Student: The target is a DUF2087 domain-containing protein from a Bacillota bacterium: MEKKEKVLQTFMPGGQVKAWPAKLSKQLVILDELARDFELGISYEEKEVNDIIANRYEDYCLVRRMFVDLGFMRRENGVYQLLPEQNWPTYVGEE

The starting nanobody, numbered sequentially along its chain, is: QVQLQESGGGLVQAGGSLRLSCAASGNDAILLKMGWYRQAPGKEREFVASIRGEIRIKYADSVKGRFTISRDNAKNTVYLQMNSLKPEDTAVYYCAVEVFPDDPTAELLEYWGQGTQVTVSS

Modelled complex:
């Protein structure tokens, strides 16, 4: 999408998160991009999740918490799994 | 702030069907769970159905097999298809959404619509 590409160019130039957006809609774009580093059907330990996120953004704790809180992932007994894309959170409001 | 607009209610004979819709709008909010509750006159509001994402669905026992909840995430709209309606389904049906809090220590925020009347005649 055109708007998604603009957000990524602004906040993730070169694939690295350079700044965390203040607006929730833009945060979701970043999180959506980061979630795509994970595969469906794979179980990840917390350190593995941290390491994968850390390739993109130094604040992996923020992202890992948001993945679970927003429904990109579920966590059970210290094990993380990506949820299918059609179940990811949605945004209401302006862009 | 999230605003909810229900539609689709009305009068129907027992055995009939209705489809409720609830569209969410607002400013800068992330929607987690959407659902339906109902309240008959003189009774407490009761849970009907909820959906988180597109696969985490729950139903009240009294509606299982007759009602189907679904969600169009692109439109931030939740639907309730009500089949095989009974007079006991007569109630005001409320849409509710659970919204992600900005403060991680805060409780989840719930927003409610104004309700739509469903009347099932025998």
């Amino acid at each position: 999408m055109e708007k998604k590409e603009k957000v990524l160019q602004t906040f993730m130039p070169g694939g690295q998160v350079k700044a965390w957006p203040a607006k929730l809609s833009k945060q979701l774009v970043i999180l959506d991009e980061l979630a795509r580093d994970f595969e469906l059907g794979i179980s990840y330990e917390e350190k593995e999740v941290n390491d994968i996120i850390a390739n993109r953004y130094e604040d992996y704790c923020l992202v890992r918490r948001m993945f679970v809180d927003l429904g990109f992932m579920r966590r059970e007994n210290g094990v993380y799994q990506l949820l299918p894309e059609q179940n990811w959170p949605t945004y209401v409001g302006e862009e | 702030q999230v605003q909810l607009q229900e539609s689709g209610g009305g009068l129907v004979q027992a055995g009939g069907s209705l489809r409720l819709s609830c569209a969410a709008s607002g400013n800068d909010a992330i929607l987690l769970k959407m659902g339906w509750y109902r309240q008959a006159p003189g009774k407490e509001r009761e849970f009907v159905a909820s959906i988180r994402g597109e696969i985490r669905i729950k139903y009240a026992d009294s509606v299982k097999g007759r009602f189907t909840i679904s969600r169009d995430n692109a439109k931030n709209t939740v639907y309730l298809q009500m089949n095989s309606l009974k007079p006991e389904d007569t109630a005001v049906y409320y849409c509710a959404v659970e919204v992600f809090p900005d403060d991680p220590t805060a409780e989840l925020l719930e927003y409610w619509g104004q309700g739509t009347q469903v009347t099932v005649s025998s």

Tutor: All structures and effects of sequence changes here are inferred from computer predictions, not measured.

Student: True or false: the L31F variant is predicted to bind less tightly than the starting design.

Tutor: True. This swaps leucine for a bulkier aromatic in CDR1, the first binding loop. Neither version settles into a reliable position on the target, so contacts cannot explain the drop. The starting design is the current lead.

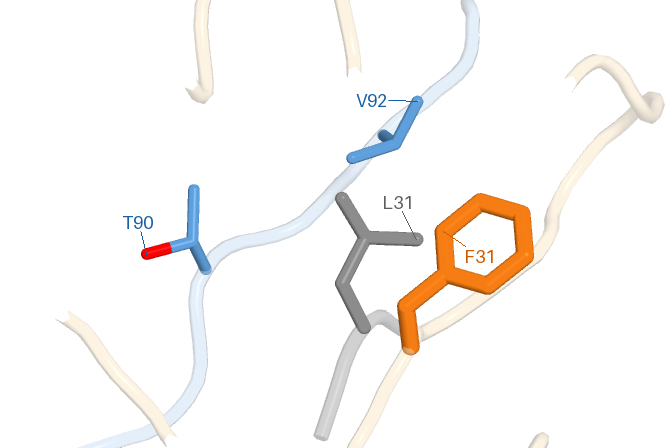
L31F near target Thr90 and Val92, with the old side chain gray, the new one orange and target residues blue. These views use one predicted model apiece and draw its polar contacts as dashes; the discussion ignores those that don't recur across predictions.

Student: Assume N27S+I30R+L31T+G53M is introduced. Is binding predicted to drop?

Tutor: Yes, it is. Three changes make CDR1 more polar overall, and the other adds a side chain in CDR2. The placement remains uncertain and no single change can be blamed. We keep the starting design.

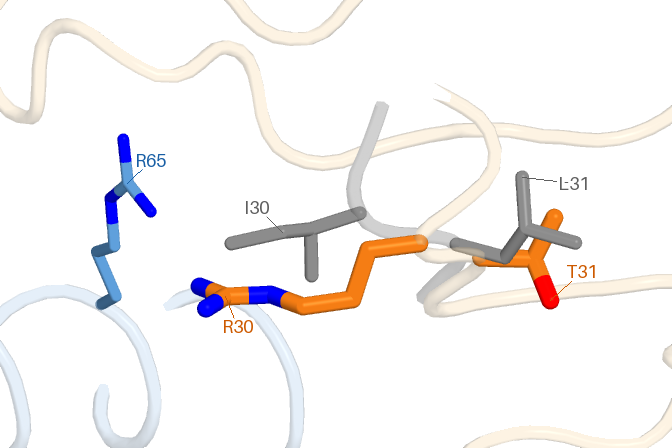
I30R and L31T near target Arg65, with the old binder laid onto the new pose.

Student: Would ordering A29Y be expected to give me a better binder?

Tutor: Yes, a better one is predicted, and it becomes the current lead. The nanobody now adopts a well-defined pose. Its Tyr29, in CDR1, rests against target Val92, and their backbones share a hydrogen bond. The ring may cover this hydrophobic strand residue in a way that alanine cannot.

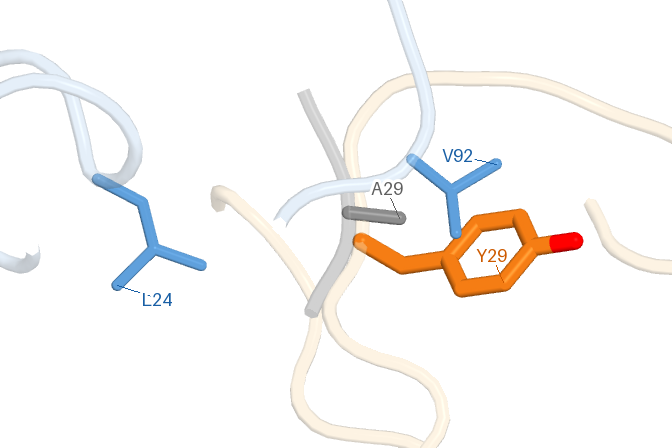
A29Y with target Leu24 and Val92.

Student: Does Y29H show enhanced predicted affinity over the current lead?

Tutor: No, it is greatly diminished. The defined pose disappears, and with it the hydrogen bond and packing at target Val92. Histidine is aromatic too, but smaller and more polar, so it probably suits valine less well. Tyr29 stays.

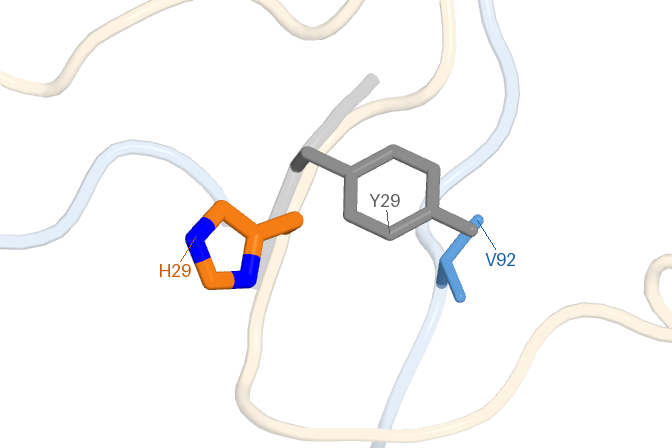
Y29H beside target Val92.

Student: True or false: Y29L+R52I+G53H+I55V is modelled to bind less tightly than the current lead.

Tutor: True, far less tightly, so we discard it. In the lead, binder Tyr29 holds target Val92, while in CDR2 Arg52 grazes target Asn87, Gly53 grazes Gln86 and Asn87, and Ile55 lies against both and Pro84. The variant alters both patches and has no dependable pose. Losing the tyrosine is a plausible cause, but this round does not isolate it.

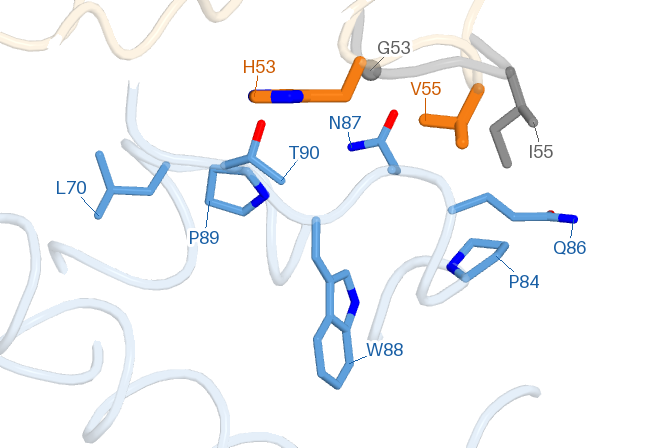
I55V and G53H laid onto the earlier design's pose, near target Leu70, Pro84 and Gln86 through Thr90.

Student: Assume I55V is introduced alone. Does predicted binding drop?

Tutor: No, it stays about level, and the lead is unchanged. The shorter valine still meets target Asn87 but gives up Pro84 and Gln86, which suggests those two contacts contribute little.

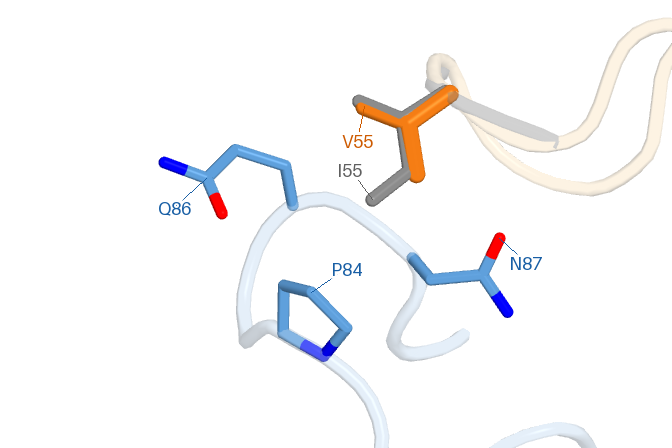
I55V with target Pro84, Gln86 and Asn87.

Student: Should I expect a better binder if I order L31I+R52L+I55T+L108Q?

Tutor: No, the prediction is a far worse one, with no clear placement. In the lead, which we keep, binder Leu31 brushes target Thr90 and Val92, Arg52 brushes Asn87, and Leu108 in CDR3 brushes Asp69. Only Ile55 packs substantially. These mostly light contacts do not reveal which change does the damage.

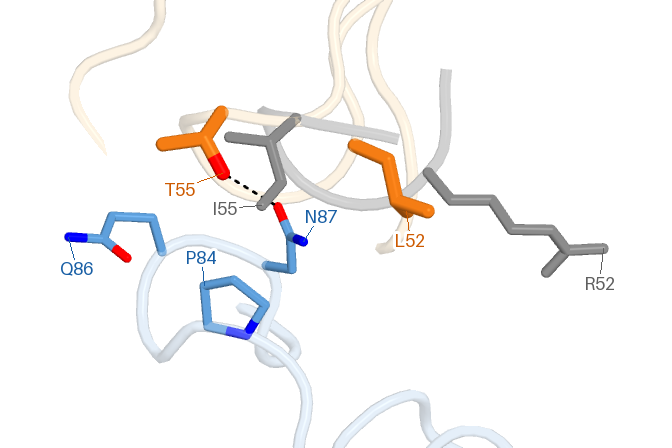
I55T and R52L near target Pro84, Gln86 and Asn87.

Student: Is the computed affinity of D102R enhanced over the current lead?

Tutor: No, it is sharply diminished. Binder Asp102, in CDR3, forms a salt bridge with target Lys23, hydrogen-bonds to Tyr91 and the Leu24 backbone, and packs against those two residues. With arginine, no reliable pose remains. It probably puts positive charge beside the lysine, and it cannot accept hydrogen bonds as a carboxylate does. Asp102 stays.

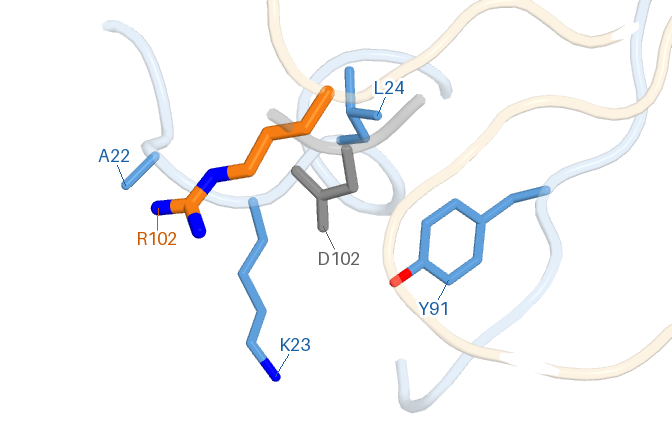
D102R with target Ala22, Lys23, Leu24 and Tyr91.

Student: True or false: L32I weakens predicted binding.

Tutor: False; it is roughly equal, and we keep Leu32. Either isomer at this CDR1 position makes hydrophobic contact with target Leu70. Elsewhere, binder Ile30 picks up target Tyr91, while Asp102 loses its packing there and its salt bridge to Lys23. That bridge therefore seems dispensable.

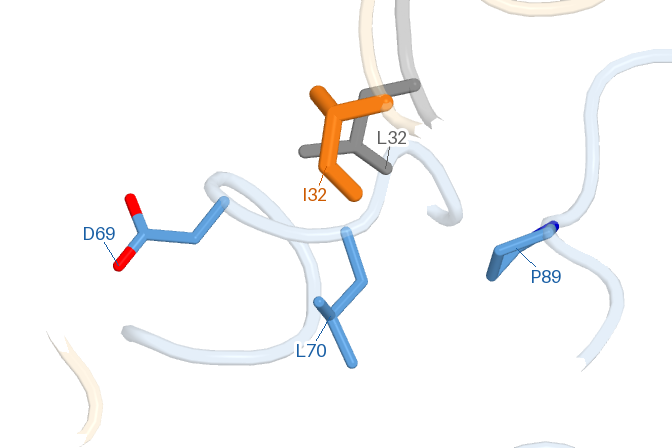
L32I with target Asp69, Leu70 and Pro89.

Student: Assume Y29M is introduced. Is binding predicted to fall?

Tutor: Yes, it falls, so tyrosine stays. Methionine preserves both the backbone bond and the packing with target Val92. Binder Asp28 gains contacts with target Leu24, and Leu31 with Val92, but Asn27 leaves target Gly93, and Asp102 loses its salt bridge and its bond to the Leu24 backbone. A flexible chain may position the loops less well than the broad ring, though this mixed exchange gives no firm explanation.

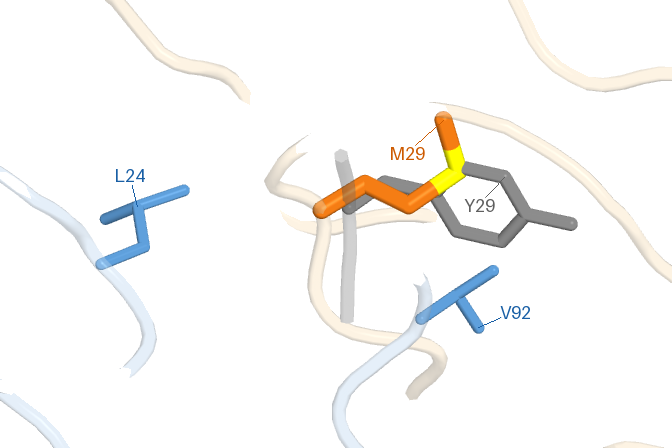
Y29M with target Leu24 and Val92.

Student: Would ordering R52G get me a better binder, according to the predictions?

Tutor: Yes, a far better one, and it becomes the current lead. Binder Arg52 only skims target Asn87, whereas Gly52 hydrogen-bonds to it through the backbone. The pose shifts: binder Ile30 moves from target Leu70 and Pro89 to Ser25 and Tyr91, Asn27 leaves Gly93, and Leu31 forms a backbone-to-backbone bond with Thr90. Removing the side chain probably lets CDR2 settle closer and CDR1 pair more fully with the target strand.

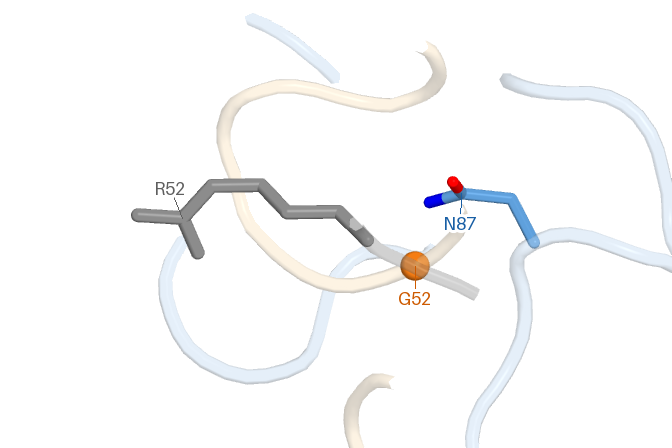
R52G beside target Asn87.

Student: Does I57P show enhanced modelled affinity?

Tutor: No, it is diminished, and the lead stands. Neither residue at this CDR2 position touches the target consistently, so proline presumably acts by constraining the loop. Binder Glu54 gains a salt bridge to target Arg74 and a backbone bond to Asn87, and Ile55 reaches Gln81. However, Gly52 and Gly53 lose their bonds to Asn87, and Ile30 leaves Ser25.

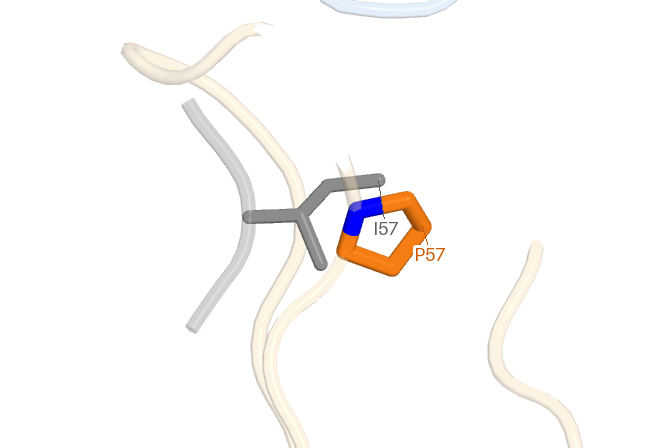
I57P, with no target residue close enough to be drawn.

Student: True or false: I51Q is expected to bind less tightly than the current lead.

Tutor: True, far less tightly, so Ile51 stays. This CDR2 isoleucine lies against target Gln86, while glutamine finds no lasting contact. The pose shifts, binder Gly52 loses its bond to target Asn87, Leu31 leaves Val92, and Ile30 slips from Ser25 back to Leu70 and Pro89. The branched hydrophobic side chain may brace the loop in its closer fit.

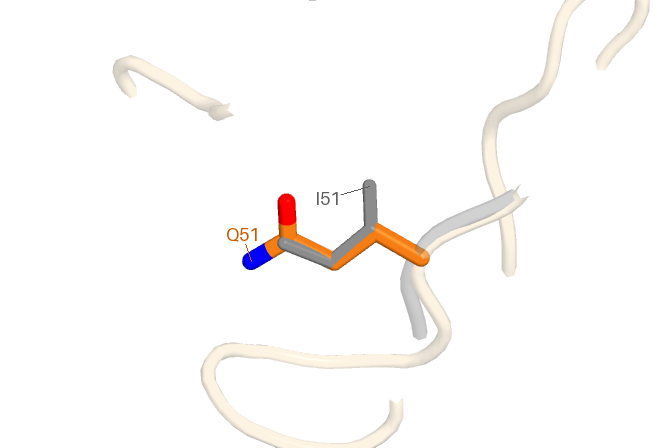
I51Q with the old binder laid onto the new pose and no target residue close enough to be drawn.

Student: Assume L31Y is introduced. Does the prediction show a drop?

Tutor: Yes, a large one, and we keep the lead. Tyrosine retains the backbone bond to target Thr90 and the packing on Val92, so the explanation may lie with its neighbours. Binder Tyr29 loses its packing with target Val92, Ile30 with Ser25, and framework Asn73 with Gln86. New contacts with target Gly93 and Lys23 evidently do not compensate. A ring may be too bulky here, consistent with L31F.

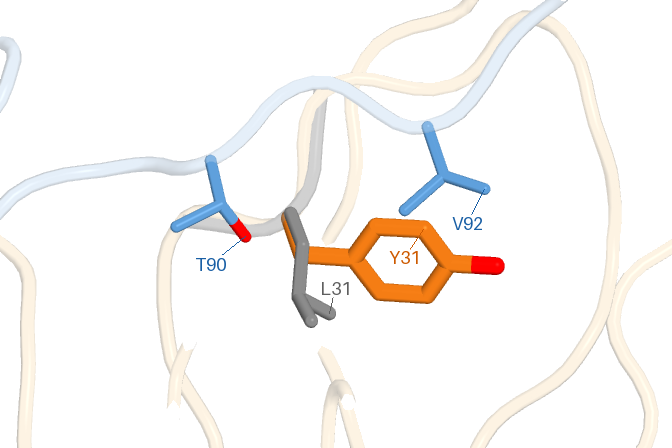
L31Y with target Thr90 and Val92.

Student: Would ordering L31I+I55G+R56I+I57P be expected to improve my binder?

Tutor: Yes, it is predicted to be better and becomes the current lead. Binder Ile31 keeps leucine's contacts with target Thr90 and Val92. Arg56 lies against target Leu83, Pro84 and Asn87, whereas Ile56 packs against Arg74, where an uncharged side chain avoids repulsion. Gly55 and Pro57, at positions previously without steady contact, now graze target Asn87, and Gly55 also Arg74 and Leu83. Binder Glu54 gains packing with target Val68 and Asp102 with Lys23, although some packing on Val92 and Tyr91 is lost.

No one change earns the credit. Since I57P alone is unfavorable, glycine's flexibility may help the loop accommodate it.

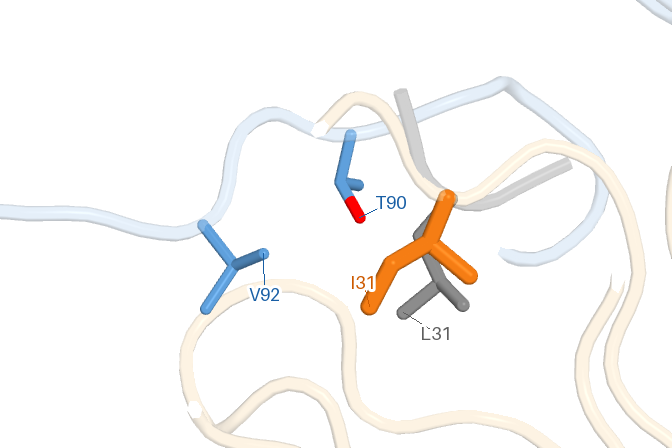
L31I with target Thr90 and Val92.

Student: Does I31D+I51V+G52N+I56H enhance predicted affinity?

Tutor: No, it is greatly diminished, and the pose becomes unreliable. In the lead, binder Ile31 meets target Thr90 and Val92, Ile51 meets Gln86 and Asn87, Gly52 bonds to Asn87, and Ile56 meets Arg74. Charge beside the valine or bulk at position 52 could each hurt, but their effects cannot be separated. We keep the lead.

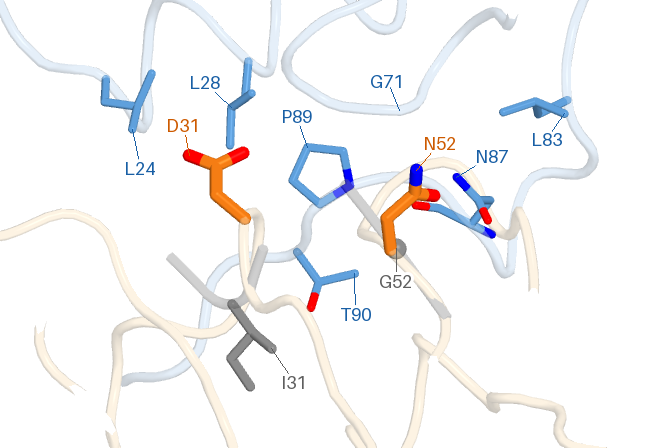
I31D and G52N laid onto the earlier design's pose, near target Leu24, Leu28, Gly71, Leu83, Asn87, Pro89 and Thr90.

Student: Which design is best overall?

Tutor: The one carrying A29Y+L31I+R52G+I55G+R56I+I57P, with a confidently modelled interface and far better predicted binding than the start: QVQLQESGGGLVQAGGSLRLSCAASGNDYIILKMGWYRQAPGKEREFVASIGGEGIPKYADSVKGRFTISRDNAKNTVYLQMNSLKPEDTAVYYCAVEVFPDDPTAELLEYWGQGTQVTVSS

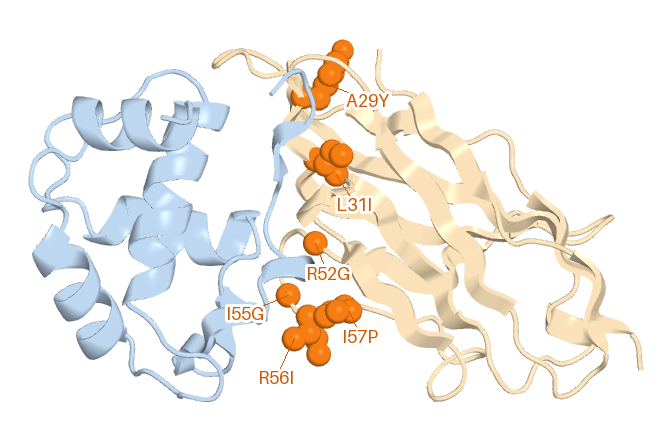
The whole final complex, with the target pale blue, the binder pale orange and side chains that differ from the start as orange spheres.

Student: What does this target want from a binder?

Tutor: The predictions favor backbone pairing between binder positions 28, 29 and 31 and the target strand at Thr90 and Val92. They prefer tyrosine at 29, although its side-chain packing on Val92 does not persist, and leucine or isoleucine at 31 and 32. Binder Ile30 sits against target Leu24, Ser25, Leu28 and Tyr91.

At target Gln86 and Asn87, they favor isoleucine at binder position 51 and glycine at 52, with the backbones of Gly52 and Gly53 bonding to Asn87 and Ile56 resting on Arg74. Binder Asp102 supplies hydrogen bonds to target Leu24 and Ser25. Framework Arg71, Asn73 and Asn76 add bonds between target Glu85 and Thr90, though their importance is untested.

The predictions argue against histidine or methionine at binder position 29, aromatics at 31, glutamine at 51, a long side chain at 52, proline at 57 on its own, and positive charge at 102.